Scientist: The target is an HTH domain-containing protein from Lactobacillaceae: MKNRSTQEKVLLELLTNLDTWVSGDYLARKFQVSRETIWKAINNLKNKRDYPIASRKKRGYMLHTAPY

The starting binder is an antibody Fv: VH: QVQLVQSGAEVKKPGSSVKVSCKASGGTFRVYLDGWVRQAPGQGLEWVGSVIPVIDITNYARKFQGRVTITADKSSNIAYMELTSLRFEDTAVYYCARMKIANKGNGGDGYYFGLDVWGQGTTVTVSS VL: QSALTQPPSASGSPGQSVTISCTGTYNDVVDLDYISWYQQHAGKVPKLMIFEVSKRPSGVPDRFSGSKSGNTASLTVSGLQAEDEADYYCSSFNFMLLLPVFGGGTKLTVL

Where does it sit?

Colleague: Binding effects and structures here are model predictions, so experiments might show otherwise. Numbering is sequential along each chain, with HC or LC marking antibody residues; the rest are the target's. The Fv lies along a helix bearing E8, L11, L12 and L15, and extends to the loop residues L18, Y51 and P52.

Scientist: What does LC D31→T/L97→D do?

Colleague: Predicted binding is about the same. LC T31 removes a negative charge near E8, and LC D97 in CDR-L3 forms salt bridges with R4 and R49, which the leucine could not. HC I101 loses contact with L15, perhaps offsetting that. The start remains the working design.

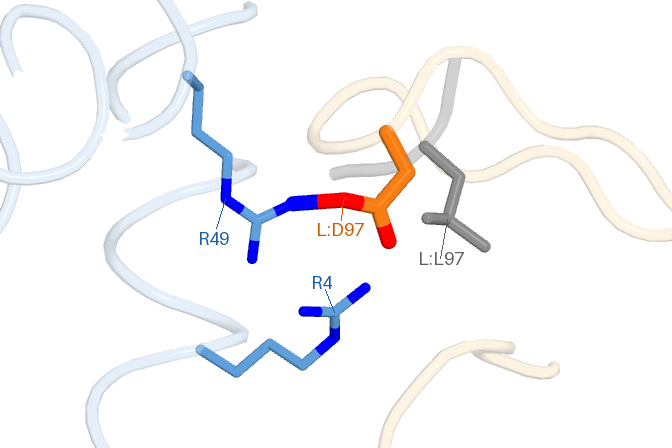
LC L97→D with target R4 and R49; close-ups show the old side chain gray, the new one orange and target residues blue. In every panel, a dashed line is a polar contact in that particular model; the text counts only contacts that most of the models share.

Scientist: And HC V31→A/Y111→T?

Colleague: That design is expected to be a weaker binder. HC V31 in CDR-H1 rests on L15 and HC Y111 in CDR-H3 on L12, whereas the alanine only grazes L18 and the threonine has no stable partner. Lost hydrophobic cover probably outweighs a new backbone hydrogen bond from HC K104 to T16, though either mutation could be responsible.

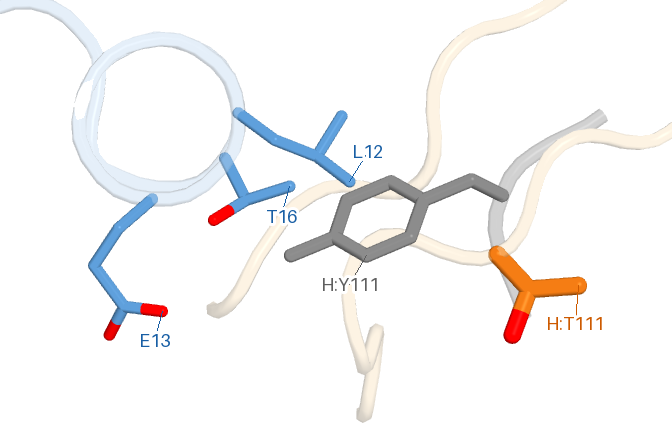
HC Y111→T with target L12, E13 and T16.

Scientist: What about HC G110→S?

Colleague: Expect essentially unchanged binding. Neither residue makes lasting contact with the target from this CDR-H3 position. HC F113 comes off L12 at no apparent cost, and the mutation is not kept.

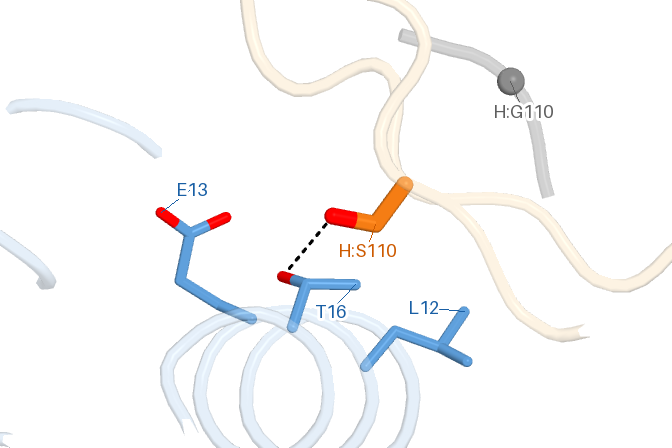
HC G110→S with target L12, E13 and T16, the old binder laid onto the new pose.

Scientist: How does HC I101→E fare?

Colleague: It is expected to be a much weaker binder. The isoleucine in CDR-H3 lies against L15, while the variant has no reliable modelled placement. Burying a charge beside leucine is a plausible problem, but a disturbed loop is also possible.

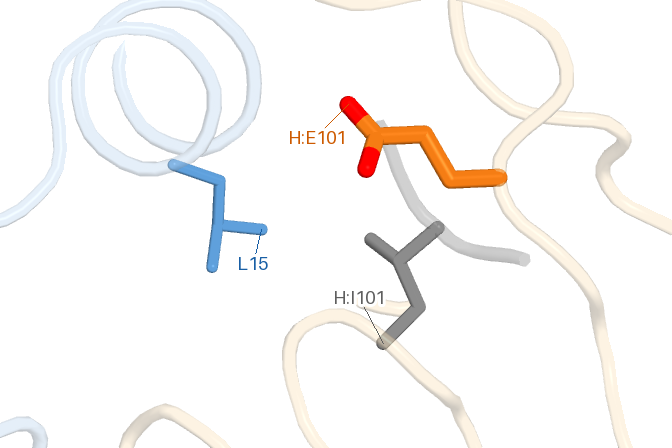
HC I101→E with target L15, the variant laid onto the earlier design's pose.

Scientist: And HC I101→L/LC L98→R?

Colleague: Predicted binding falls sharply, and the complex is too uncertain to read new contacts. Leucine keeps the hydrophobic character beside L15 but changes the branching, and arginine puts a charge where LC L98 brushes Y51. Their effects cannot be separated.

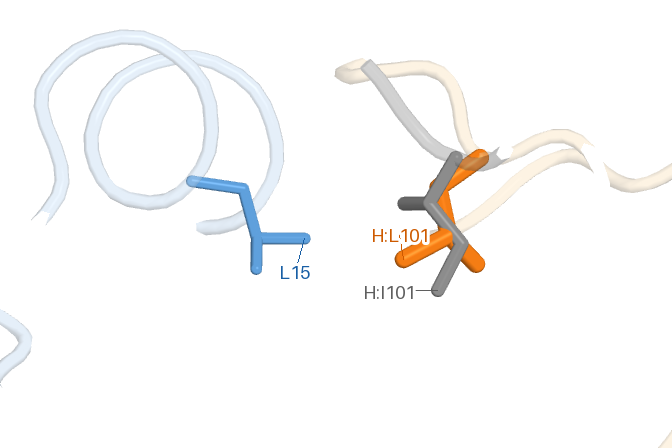
HC I101→L with target L15, the variant laid onto the earlier design's pose.

Scientist: What happens with LC D33→A?

Colleague: It should bind about as well, by prediction. This CDR-L1 aspartate touches N3, and alanine lets go. The pose shifts, HC V54 loses its backbone hydrogen bond to A66, and HC F113 leaves L12. The contacts don't explain the even result, and we stay with the start.

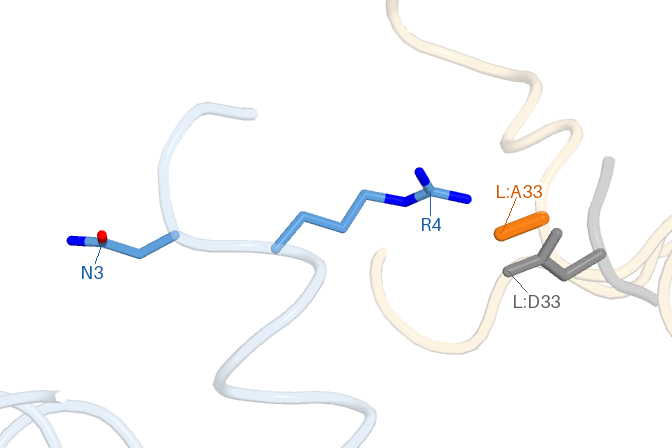
LC D33→A with target N3 and R4.

Scientist: What about HC V54→K?

Colleague: This is expected to be a stronger binder, and it becomes the working design. Like valine, the CDR-H2 lysine lies against L18 and keeps the backbone hydrogen bond to A66; its long hydrocarbon stem can cover a leucine while the charge stays exposed. The gain may be indirect, since HC R30 now hydrogen-bonds to the L18 backbone, and LC L32 and LC N71 reach M1.

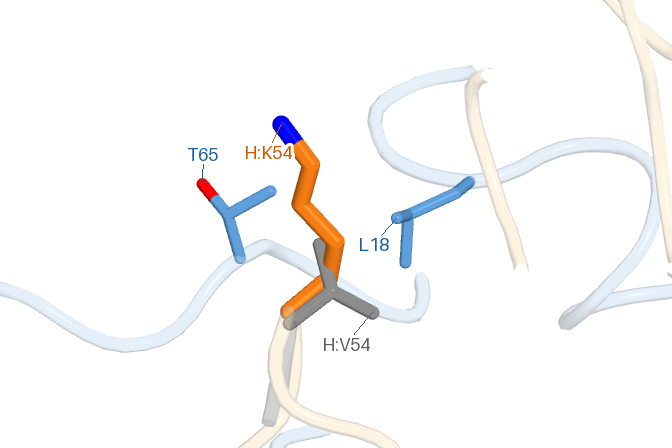
HC V54→K with target L18 and T65.

Scientist: And LC Y34→N?

Colleague: The prediction is a stronger binder, so this is carried forward too. The CDR-L1 tyrosine leans on R4, whereas the smaller asparagine meets K2 in a shifted pose. HC V31 settles on L15, HC N103 on T16, and the HC G107 backbone hydrogen-bonds to K30, although HC R30 leaves L18 and LC L32 leaves M1. Removing the ring may let the heavy chain seat better.

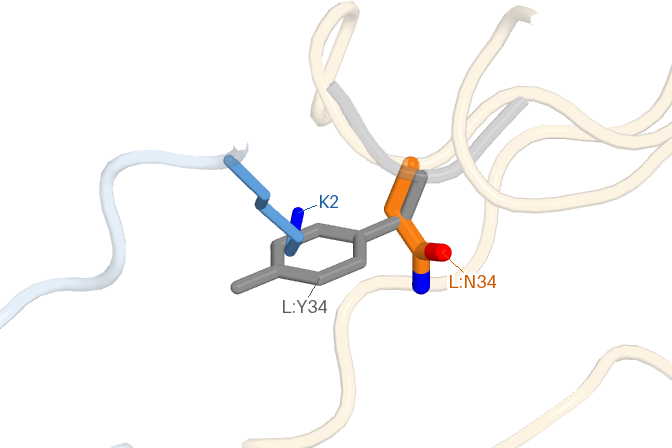
LC Y34→N with target K2, the old binder laid onto the new pose.

Scientist: What does HC G108→L do?

Colleague: Expect a weaker binder. This CDR-H3 glycine hydrogen-bonds to K30 through its backbone, but leucine only skims that residue, and HC K74 loses contact with Y68. A hydrophobic side chain seems a poor exchange for a polar bond to lysine.

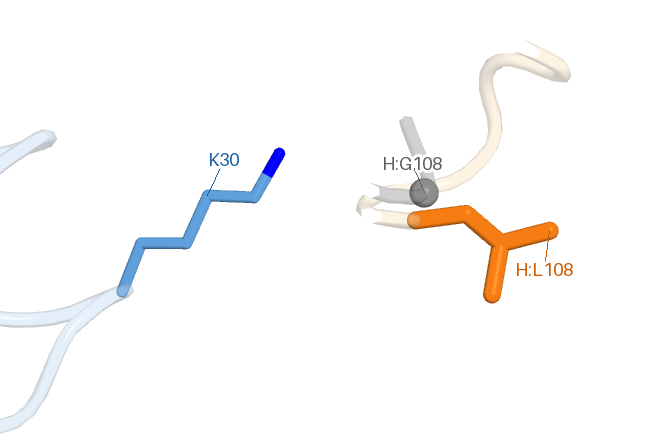
HC G108→L with target K30.

Scientist: How about HC G110→L/LC N34→W?

Colleague: Together they give a weaker predicted binder. The leucine finds no stable partner where glycine grazed R4 and L12. The tryptophan trades K2 for contact with R4 and a hydrogen bond to E8, but the pose moves, taking HC V31 off L15 and HC N103 off T16. That fits a large ring hindering heavy-chain seating, though the leucine may contribute.

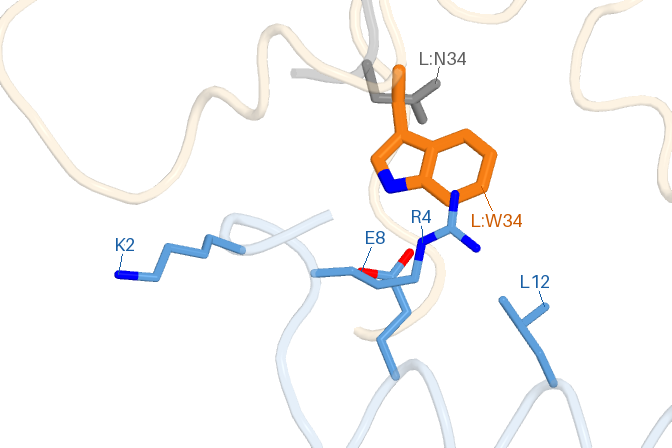
LC N34→W with target K2, R4, E8 and L12.

Scientist: And HC I55→V/LC L97→Q?

Colleague: This pair is expected to be a stronger binder and joins the working design. In CDR-H2, valine keeps the isoleucine's contacts with Y51, P52 and L63 and adds L15. Glutamine, like leucine, hardly reaches R49. HC I52 now meets Y51, HC I57 meets D50 and LC N94 meets E8. LC D31 no longer crowds E8 with like charge, while LC F95 gives up L15. A snugger hydrophobic fit is plausible, but neither mutation can be credited alone.

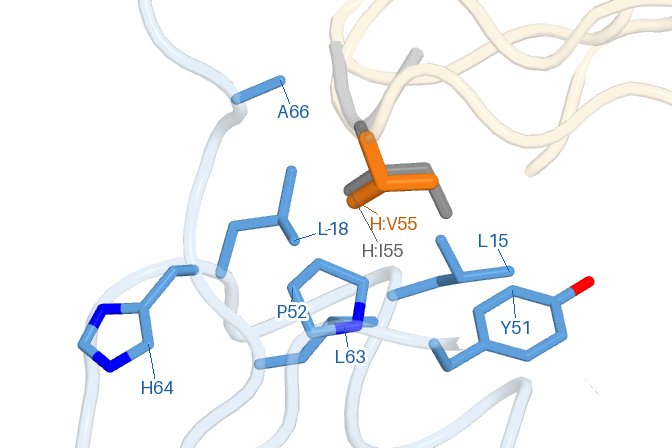
HC I55→V with target L15, L18, Y51, P52, L63, H64 and A66.

Scientist: What comes of HC K54→L/Y112→Q?

Colleague: A far weaker binder is predicted, in a different pose. The leucine covers L15 and L18 but lacks the backbone bond to A66. In CDR-H3, HC Y112 hydrogen-bonds to E8 and lies across E8 and L12, and glutamine does neither. Either loss could unseat the Fv.

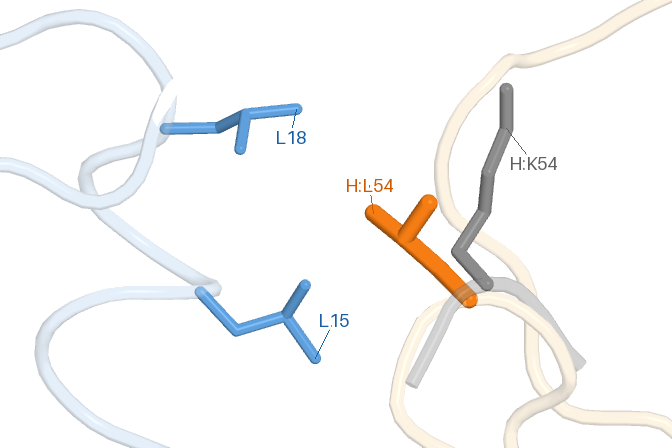
HC K54→L with target L15 and L18, the old binder laid onto the new pose.

Scientist: And HC N103→D?

Colleague: Modelled binding weakens. The CDR-H3 asparagine sits against T16, which the similarly sized aspartate scarcely reaches, so charge is a likelier cause than bulk. HC R30 regains L18 and HC Y111 regains L12, but CDR-H2 loses contacts with L15, Y51 and P52.

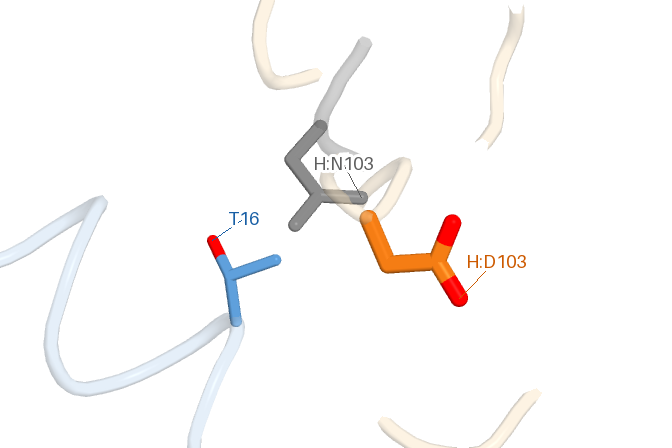
HC N103→D with target T16.

Scientist: What about HC Y112→F?

Colleague: It is expected to be a much weaker binder. Phenylalanine still covers L12, but without the hydroxyl it loses the hydrogen bond and packing at E8. LC D31 ends up near E8's like charge, and CDR-H2 loosens on Y51 and P52. The hydroxyl appears to help position the whole interface.

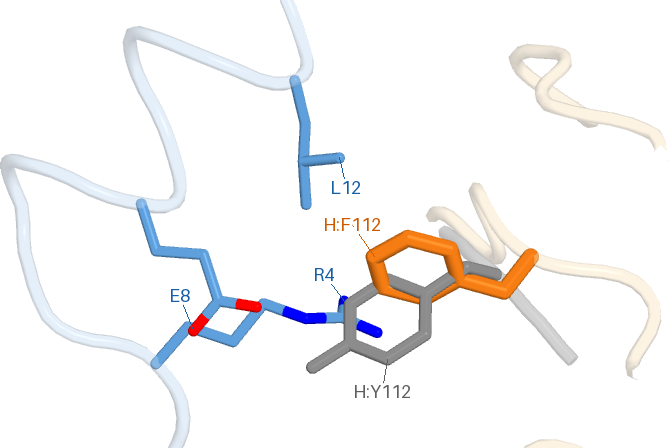
HC Y112→F with target R4, E8 and L12.

Scientist: And HC K54→R?

Colleague: Predicted strength is about level. Arginine keeps both the L18 contact and the backbone bond to A66, suggesting that either long, basic side chain serves. Lysine stays in the working design.

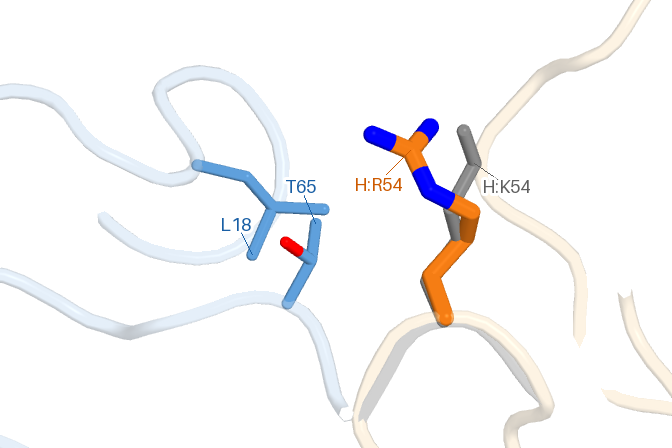
HC K54→R with target L18 and T65.

Scientist: How does HC N103→R/LC F95→H fare?

Colleague: Expect a far weaker binder. Arginine keeps the T16 contact, adding a hydrogen bond there and a salt bridge to E13, but approaches the positive K30. In CDR-L3, LC F95 covers E8, L11 and L12, with backbone hydrogen bonds to E8 and R49. Histidine touches R4 and hydrogen-bonds to E8 but abandons the leucines, and HC Y112 loses its bond to E8. The new polar contacts seem unable to replace these, though the blame may be shared.

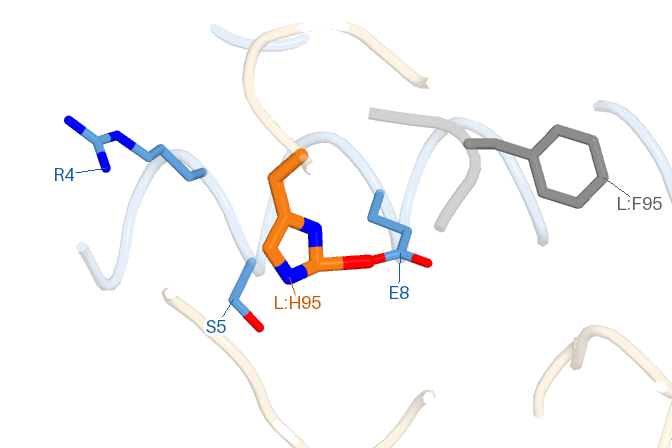
LC F95→H with target R4, S5 and E8, the old binder laid onto the new pose.

Scientist: What does HC G108→E do?

Colleague: It makes little difference to predicted binding and is not kept. Glutamate preserves the backbone bond to K30 without adding a salt bridge, while LC F95 loses its bond to R49. Unlike leucine, it is tolerated, perhaps because an acid suits the neighboring lysine.

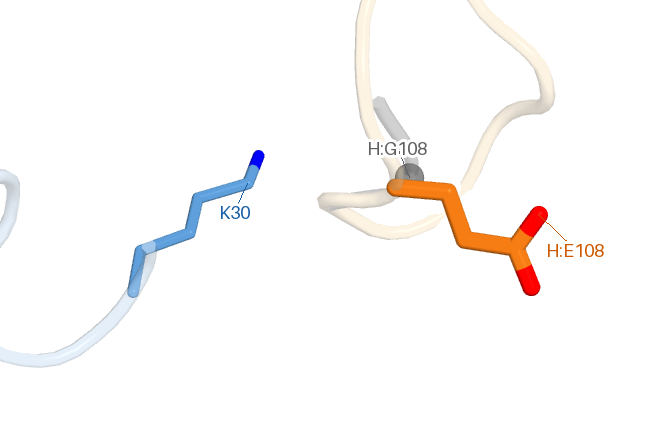
HC G108→E with target K30.

Scientist: And LC F95→Y?

Colleague: That is expected to be a much weaker binder. Tyrosine keeps only L12, losing the packing on E8 and L11 and the backbone bonds to E8 and R49. The pose shifts, and contacts with Y51, P52 and K30 drop away elsewhere. This spot probably has no room or partner for a hydroxyl.

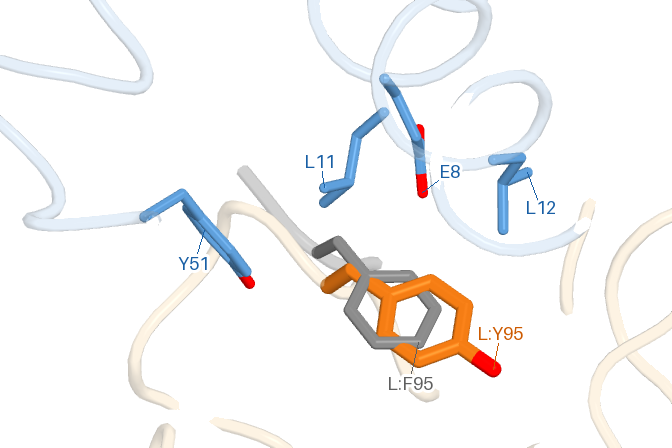
LC F95→Y with target E8, L11, L12 and Y51.

Scientist: Which design is best overall?

Colleague: The one carrying HC V54→K/I55→V and LC Y34→N/L97→Q. It is expected to be a much stronger binder than the start, with a confidently modelled interface: VH: QVQLVQSGAEVKKPGSSVKVSCKASGGTFRVYLDGWVRQAPGQGLEWVGSVIPKVDITNYARKFQGRVTITADKSSNIAYMELTSLRFEDTAVYYCARMKIANKGNGGDGYYFGLDVWGQGTTVTVSS VL: QSALTQPPSASGSPGQSVTISCTGTYNDVVDLDNISWYQQHAGKVPKLMIFEVSKRPSGVPDRFSGSKSGNTASLTVSGLQAEDEADYYCSSFNFMQLLPVFGGGTKLTVL

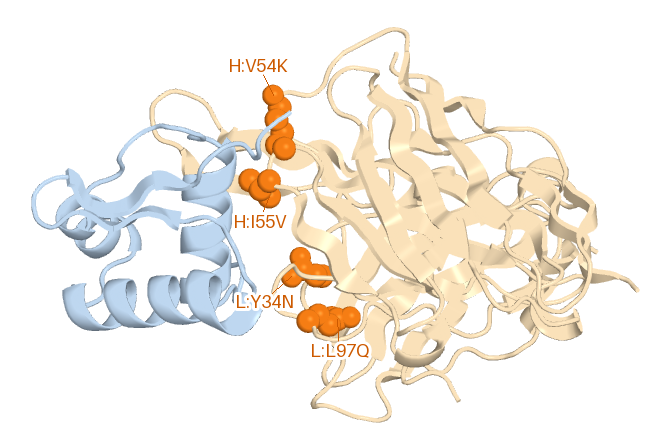
The final complex, with the target pale blue, the binder pale orange and side chains that differ from the start as orange spheres.

Scientist: So what does this target want from a binder?

Colleague: The predictions favor two aromatics on the E8 to L12 stretch, each with its own chemistry: phenylalanine at LC 95 against L11 and L12, and tyrosine at HC 112 with its hydroxyl on E8. Beside them, LC M96 covers Q7, E8 and L45. The patch of L15, Y51, P52 and L63 suits aliphatic residues, with valines at HC 31 and HC 55 and isoleucines at HC 52 and HC 57.

Around that core, they favor lysine or arginine at HC 54 over L18, a small polar residue at LC 34, and neutral asparagine at HC 103 against T16. K30 is held by the backbones of HC G107 and HC G108 and a salt bridge from HC D109.

They disfavor exchanging phenylalanine and tyrosine at either aromatic position, an acid at HC 101 or HC 103, and leucine at HC 108. Designs that add salt bridges show no predicted gain here, so preserving the core packing and its hydrogen bonds comes first.